# A minibinder on the strands of a Streptomyces bulb-type lectin domain

The binder covers a surface of β-strands and adjoining loops on a bulb-type lectin domain-containing protein from Streptomyces. This surface offers backbone groups for hydrogen bonding, hydrophobic side chains, and several arginines and lysines.

Target sequence: MHSDRMRITMRAGGDLVISDENGTVRWSSGTTGQNNYATFKADGELVVRSAYQHTLWSSRTGGHTGAKLVIQNDGNVTILSSGDQTLWAAGTQH

Starting minibinder, 88 residues: LPNFYGFQVGDDPEYHVEVELELRRDGTLRVRYFLVVRGRRLPLRTAFLRRNESIEIRVGRYLVTVYVDSNGAAVLVFKELTEEELLQ

Co-folded model of the target and the binder:
């Protein structure tokens, strides 16, 4: 059995990170700013935005109604279409 | 290993829902919904899901579904209802 859990957090410095259970950062949006937030939009796009709603990072997966944000047991984080096609992956499996 | 993941649902930073997901060691998923109003986070609902269980909440035009699939993955699906769907 693997303990391949991941955490998705917004750091105080405005970086959205995916960390493993040991605290190792495995993926980062590369964003900075106070009060940044992450939103998963109804069209399947994951974005990081500033407090003034400027888009700082995007998964570029918009236009996919019914898309799913999936946190997998292997530690990967993916966005799938409603038909289960992979639209984006963090690549954080291990 | 308890982890949680908070996502903003809705684009208005002063009025939206946050969804917090915590995958617990026993294989259950704790789902917490919050209403955020002018910087205050107010709890709306808490649920605990096992494999193949789901919960859905509607907040205005937003429909937010969370489930645990047969492999134990936590899945978040977010839908914005059309005007047509709101009238139904």
């Amino acid at each position: 059995m693997h303990s391949d859990r991941m955490r998705i957090t917004m750091r105080a410095g405005g970086d959205l990170v995916i960390s493993d259970e040991n605290g190792t950062v495995r993926w980062s949006s590369g964003t900075t700013g106070q009060n940044n937030y992450a939103t998963f939009k109804a069209d399947g796009e994951l974005v990081v935005r500033s407090a003034y709603q400027h888009t700082l990072w995007s998964s570029r997966t918009g236009g996919h109604t019914g898309a799913k944000l999936v946190i997998q047991n292997d530690g990967n984080v993916t966005i799938l279409s409603s038909g289960d096609q992979t639209l984006w992956a963090a690549g954080t499996q291990h | 290993l308890p982890n949680f993941y908070g996502f903003q649902v809705g684009d208005d930073p002063e009025y939206h829902v946050e969804v917090e997901l915590e995958l617990r060691r026993d294989g259950t998923l704790r789902v917490r919904y919050f209403l955020v109003v002018r910087g205050r986070r107010l709890p709306l609902r808490t649920a605990f899901l096992r494999r193949n269980e789901s919960i859905e909440i509607r907040v205005g035009r937003y429909l937010v579904t969370v489930y645990v699939d047969s492999n134990g993955a936590a899945v978040l699906v977010f839908k914005e209802l059309t005007e047509e769907e709101l009238l139904q």

At the start, binder strand 7 pairs with the target backbone, Ala74 with target Ile71 and Leu76 with target Leu69. On binder strand 1, Phe7 rests against target Ile8, Leu46 and Leu69, and Gln8 pairs with target Ala38. Binder strand 2 adds contacts to target Arg5 and Ile71.

All structures and binding outcomes here are computational estimates, and none has been measured. Replacements are always in the binder, and each variant is built on the current lead, the best design so far.

## Strand 7 and its surroundings

Against the starting design, Val77Met is predicted to make a poorer binder. Binder Val77 lies against target Lys68, and with methionine there is no reliable model of the complex. A short, β-branched side chain favors strand geometry, which may suit this position better than a long, flexible one.

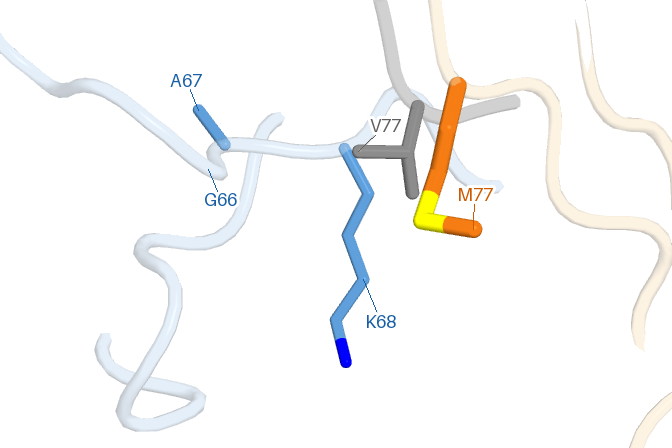
Val77Met, with the old side chain in gray, the new one in orange, and target Gly66, Ala67 and Lys68 in blue. Dashes in these pictures mark polar contacts in a single prediction; the text follows the consensus of the predictions, so the two can differ.

Val77Asn in the binder weakens predicted binding to the target. The binder again cannot be placed with confidence. Asparagine is close to valine in size but polar and less suited to strands, suggesting that size alone is not enough beside target Lys68.

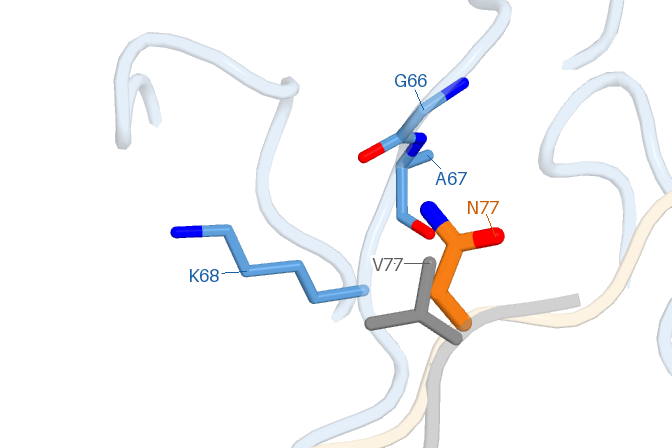
Val77Asn laid onto the earlier design's pose, beside target Gly66, Ala67 and Lys68.

For Tyr67Phe, the computed binding outlook is negative. Binder Tyr67, on strand 6, only grazes target Lys68, yet removing its hydroxyl leaves the binding mode uncertain. That marginal contact does not explain the loss.

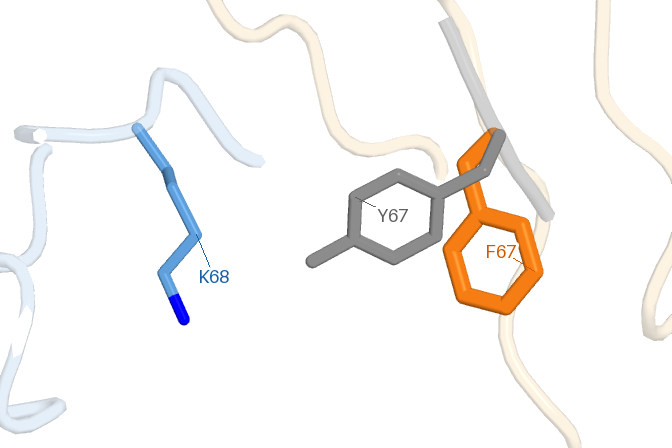
Tyr67Phe near target Lys68.

Leu21Tyr/Leu23Tyr/Ala74Trp is expected to weaken binding. In the current lead, binder Leu21 and Ala74 both meet target Ile71, and binder Leu23 meets target Arg5. The variant has no dependable pose. Its aromatic rings may crowd this region, though no single replacement can be blamed. The starting design remains the lead.

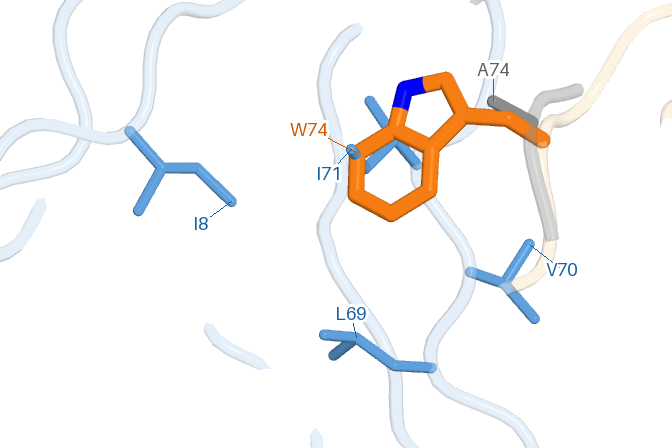
Ala74Trp laid onto the earlier design's pose, with target Ile8, Leu69, Val70 and Ile71.

Against the current lead, Ala73Asn is predicted to make a far better binder. The alanine, on strand 7, only brushes the target from Val70 to Asn73. The asparagine settles against target Gln72 and hydrogen-bonds to the backbone of target Asn73, plausibly securing this end of the strand pairing. This variant becomes the current lead.

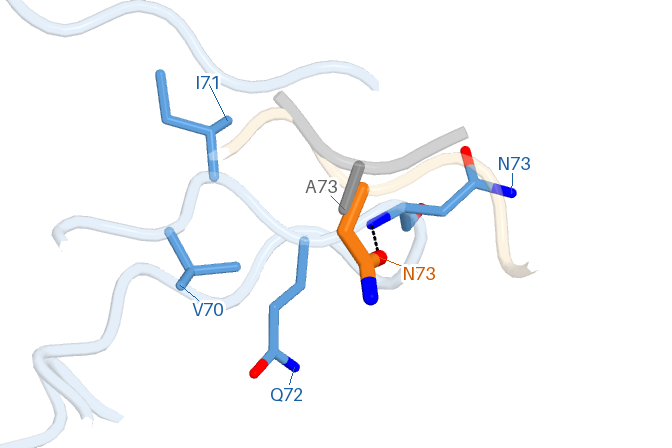
Ala73Asn beside target Val70, Ile71, Gln72 and Asn73.

## Backbone pairing and the site around target Phe40

Gln8Arg/Asn73Pro/Phe78Pro in the binder greatly weakens predicted binding. In the lead, binder Gln8 pairs with target Ala38 and Phe40, binder Asn73 holds its new hydrogen bond, and binder Phe78 covers target Phe40, Lys41 and Ala42. No trustworthy complex emerges for the variant. Proline lacks a backbone NH and fits strands poorly, so disruption of strand 7 is a likely cause, although the arginine may contribute.

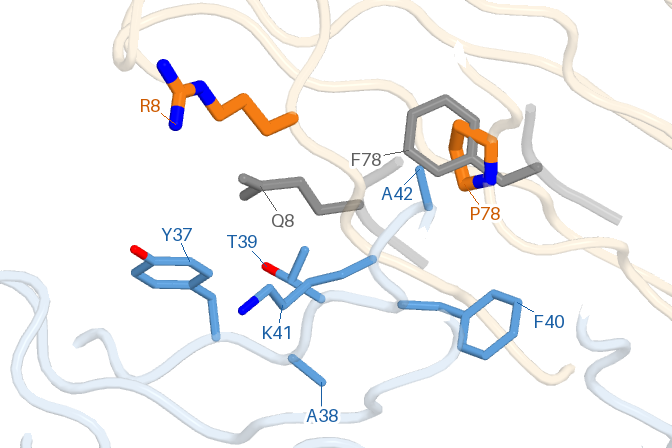
Gln8Arg and Phe78Pro laid onto the earlier design's pose, along target Tyr37 to Ala42.

The computed outlook for Arg24Glu/Asn73Gln/Leu76Asn is strongly negative. Binder Arg24 has no lasting target contact, but binder Leu76 meets target Leu69 through both backbone and side chain. The variant's placement is unresolved. Asparagine may sacrifice that hydrophobic contact, and glutamine may overreach the backbone of target Asn73, but these effects cannot be separated.

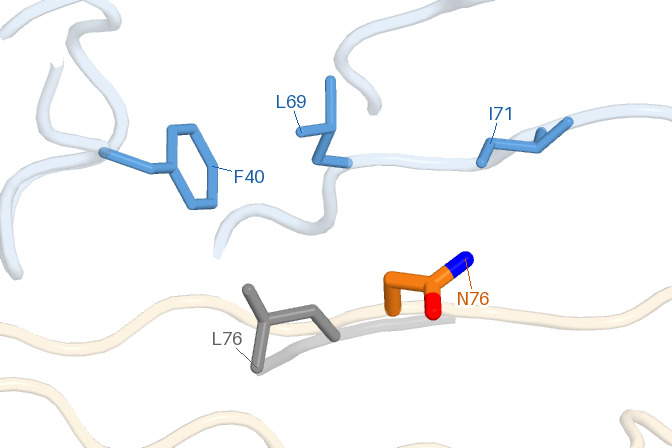
Leu76Asn with target Phe40, Leu69 and Ile71.

Arg24Leu/Thr28Val/Phe78Asn is predicted to strengthen binding greatly. Binder Asn78 keeps the phenylalanine's contacts with target Lys41 and Ala42 and adds a hydrogen bond to the backbone of target Phe40. Binder Leu24 now leans on target Arg5, where the former arginine may have been repelled, while position 28 still makes no regular contact.

Nearby, binder Leu23 gains backbone pairing with target Met6 and binder Glu22 meets target Arg7, although binder Arg30 also comes close to that like charge. The gain belongs to the replacements as a group, and all three are carried forward.

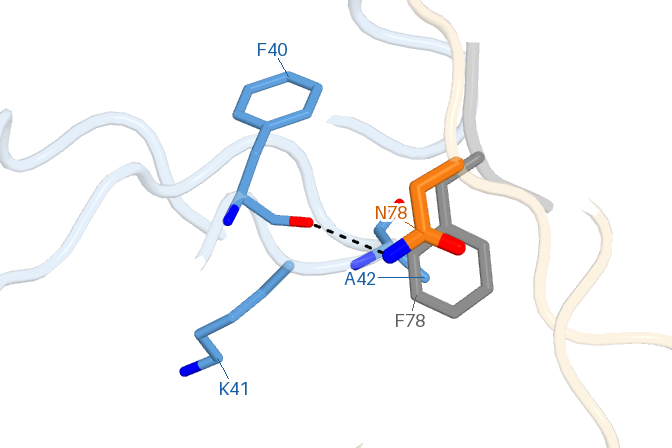
Phe78Asn beside target Phe40, Lys41 and Ala42.

## Strands 1 and 2 and the target's N-terminal segment

Compared with the current lead, Phe7Gln is predicted to give a poorer binder. The ring of binder Phe7 sits among target Ala38, Phe40 and Leu69. Glutamine still touches target Phe40 and hydrogen-bonds to its backbone and to target Thr39, but backbone pairing with target Ala38 and Met6 is lost. The new polar bonds apparently do not repay the loss of hydrophobic packing.

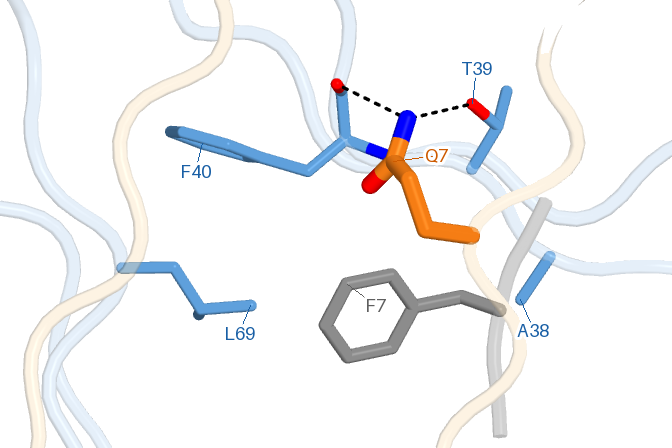
Phe7Gln among target Ala38, Thr39, Phe40 and Leu69.

Phe4Ile/Leu23Asp/Asn78Asp in the binder sharply weakens modelled binding. Position 4 touches the target only lightly with either side chain. Binder Asp23 forms a salt bridge with target Arg5 but gives up leucine's pairing with target Met6 and its contacts with target Ile71 and Asn73. Binder Asp78 touches target Phe40 without the hydrogen bond, perhaps because a carboxylate cannot donate one as an amide can. The binder shifts, and its Leu21 and Glu22 lose hold of target Ile71 and Arg7.

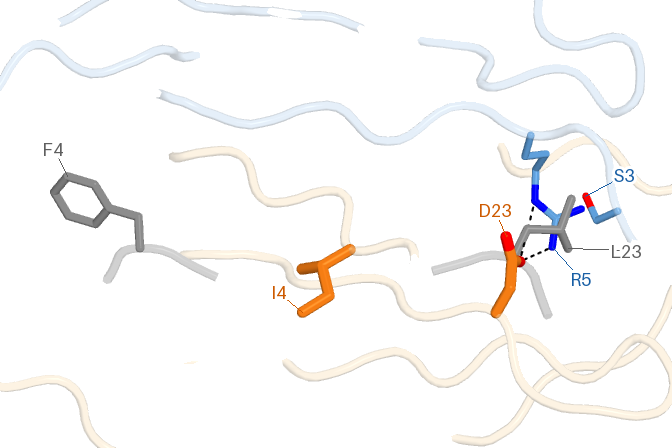
Leu23Asp and Phe4Ile, with the old binder laid onto the new pose and target Ser3 and Arg5 drawn.

For Phe7Tyr/Glu20Asp/Leu21Phe, the predicted outlook is strongly negative. Binder Tyr7 keeps none of the phenylalanine's steady contacts, and the shorter binder Asp20 loses glutamate's salt bridge to target Arg7. Binder Phe21 still reaches target Ile71, but the pose moves and pairing with target Ala38 and Met6 disappears. A hydroxyl may be unwelcome in the hydrophobic site at position 7, though this variant does not isolate it.

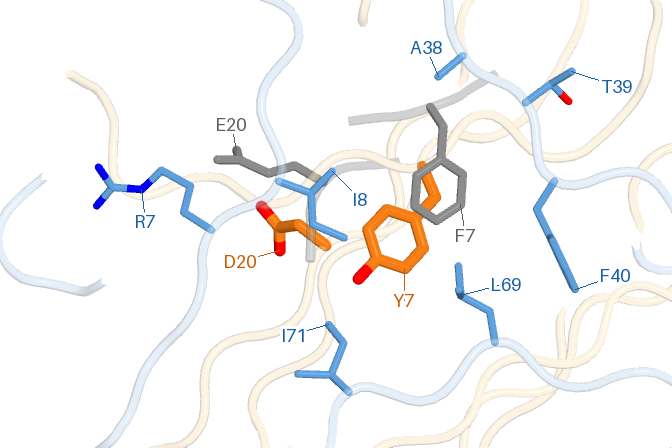
Phe7Tyr and Glu20Asp with target Arg7, Ile8, Ala38, Phe40 and Leu69.

Arg25Glu is expected to weaken binding. At the fringe of the interface, it trades a faint contact with target Arg5 for an equally faint one with target Ser3. Binder Pro2 gains contact with target Thr9, but binder Glu22 and Leu23 lose their packing with target Arg7 and pairing with target Met6. The cost may therefore lie in how strand 2 sits.

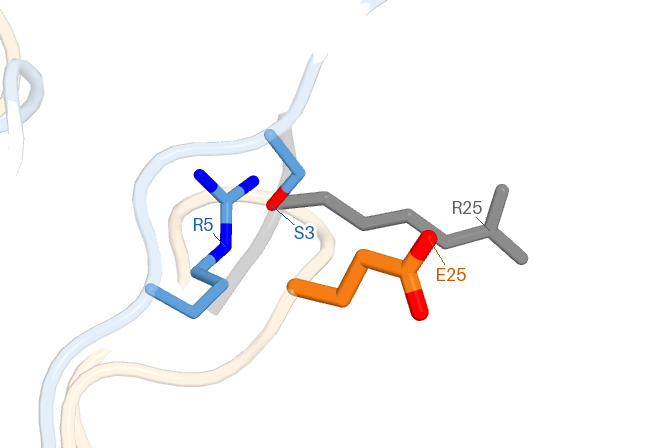
Arg25Glu near target Ser3 and Arg5.

Against the current lead, Arg25Ser/Ala74Val/Val77Ala is predicted to make a far poorer binder. Binder Ser25 stays peripheral and binder Val74 keeps the pairing with target Ile71, but binder Ala77 no longer holds target Lys68. The binder repositions, losing contacts that include its Phe7 with target Ala38 and its Leu21 with target Ile71. This fits a preference for valine at 77, although the other replacements may share the blame.

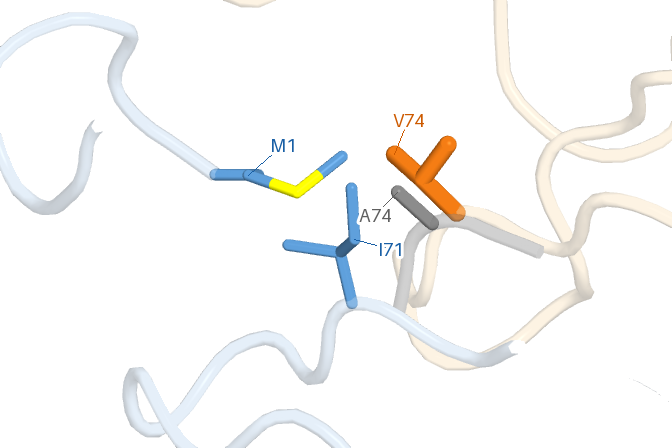
Ala74Val with target Met1 and Ile71.

## Strand 3 and the flanks of the interface

Phe34Arg in the binder strengthens predicted binding. Neither side chain at this strand 3 position makes sustained contact with the target, so the effect is presumably indirect. Binder Gly10 gains backbone pairing with target Phe40, and binder Tyr5 and Asp11 settle against target Thr9 and Lys41, while binder Gln8 loses a hydrogen bond to target Thr39. The contacts do not show how arginine brings this about. The variant becomes the current lead.

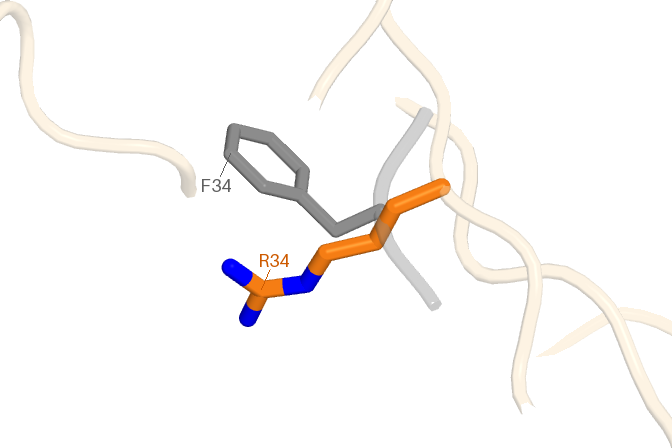
Phe34Arg, with no target residue close enough to draw.

On this new background, the computed outlook for Arg25Glu is neutral. The arginine skims target His2 and Asp4, whereas glutamate rests on target Ser3. Its earlier penalty thus seems to depend on the rest of the design. The lead keeps arginine.

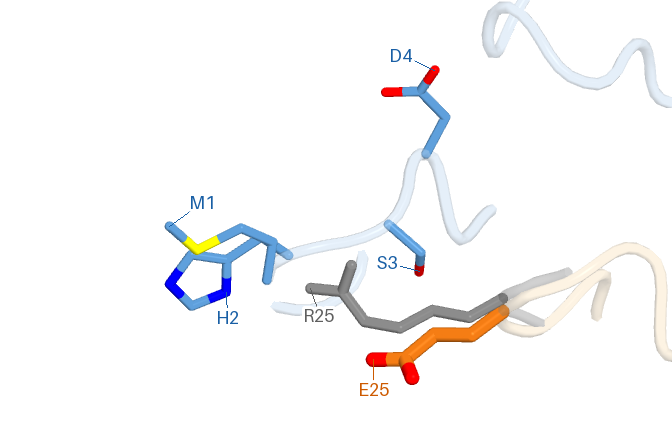
Arg25Glu beside target Met1, His2, Ser3 and Asp4.

Glu20Met is predicted to leave binding about unchanged. Methionine keeps glutamate's contact with target Thr9 and also reaches target Arg7. In this lead, binder Glu20 forms no steady salt bridge, which may be why its charge is dispensable. The replacement is not retained.

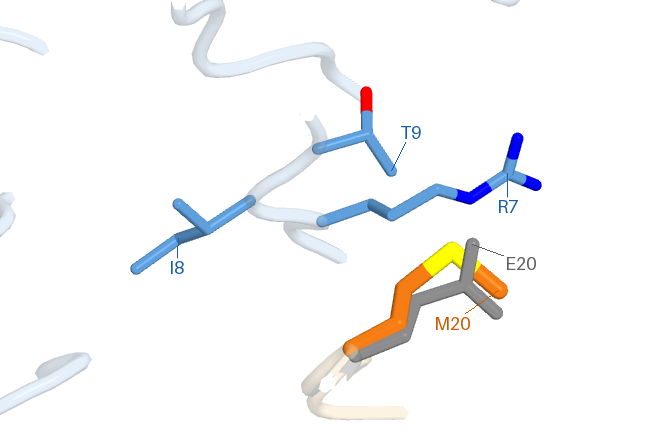
Glu20Met along target Arg7, Ile8 and Thr9.

Relative to the current lead, Ala74Glu is expected to give a comparable binder. Backbone pairing with target Ile71 persists, and the longer side chain now lies against that residue too. Elsewhere, hydrogen bonds to target Thr39 and a salt bridge to target Arg7 appear, while binder Phe7 loses target Ala38 and Phe40. These changes may cancel, and the lead keeps alanine.

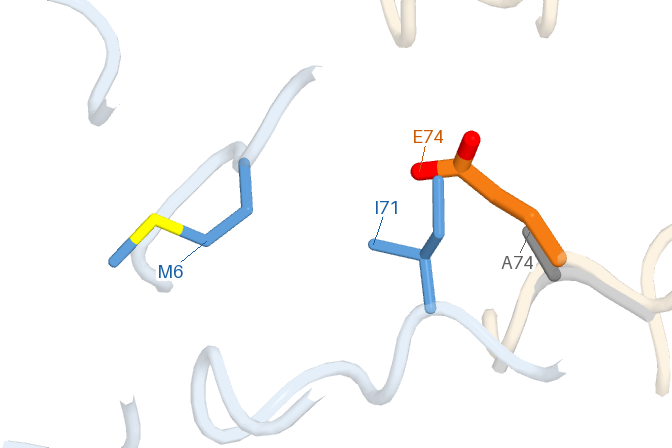
Ala74Glu with target Met6 and Ile71.

## Strand 1 and its adjoining loop

Phe7Lys/Gly10Leu/Asn78Arg in the binder greatly weakens predicted binding. Binder Lys7 touches target Tyr37 instead of the hydrophobic cluster. Binder Leu10 meets target Arg49 and loses glycine's pairing with target Phe40. Binder Arg78 still bonds to the backbone of target Phe40 and adds a bond to target Thr39, but binder Tyr5 comes unpaired from target Met10. Losing the ring and the glycine's backbone freedom could both matter, and the variant is set aside.

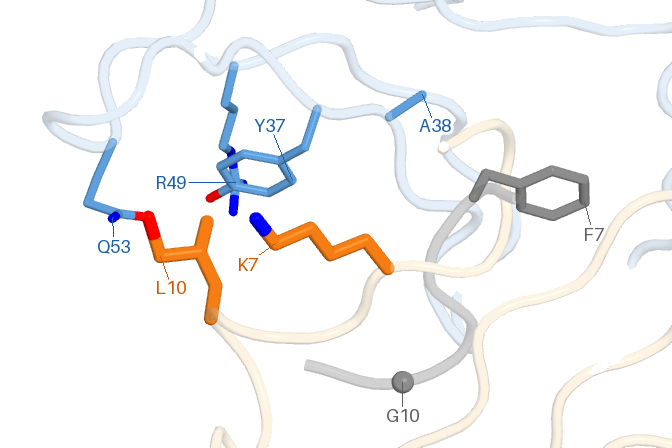
Phe7Lys and Gly10Leu, with the old binder laid onto the new pose beside target Tyr37, Ala38, Arg49 and Gln53.

## The whole interface

The best design carries Arg24Leu/Thr28Val/Phe34Arg/Ala73Asn/Phe78Asn. It is predicted to bind far better than the start, with a confidently modelled interface.

Final sequence: LPNFYGFQVGDDPEYHVEVELELLRDGVLRVRYRLVVRGRRLPLRTAFLRRNESIEIRVGRYLVTVYVDSNGNAVLVNKELTEEELLQ

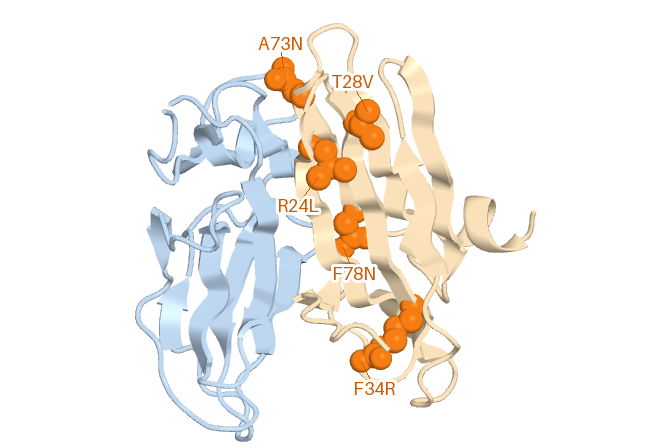
The final complex, with the target in pale blue, the binder in pale orange, and side chains that differ from the start as orange spheres.

The predictions favor a binder that pairs its backbone with several target segments. Binder Tyr5, Leu21 and Leu23 pair with target Met10, Ile8 and Met6. Binder Gln8 and Gly10 engage target Ala38 and Phe40, and binder Ala74 and Leu76 pair with target Ile71 and Leu69.

Among binder side chains, they favor phenylalanine at 7 against target Ile8, Ala38, Phe40 and Leu69, valine at 77 beside target Lys68, tyrosine at 67, and a short amide at 73 that reaches the target backbone. Arginine at 34 appears to help indirectly. Asparagine at 78 and leucines at 21, 23, 24 and 76 are supported only by combined replacements. Position 20 tolerates methionine and position 74 tolerates glutamate.

The predictions disfavor polar replacements at 7 and 77 and, less certainly, prolines in strand 7 or added aromatic bulk around target Ile71. A new salt bridge or side-chain hydrogen bond is not expected to help when it costs hydrophobic packing and backbone pairing.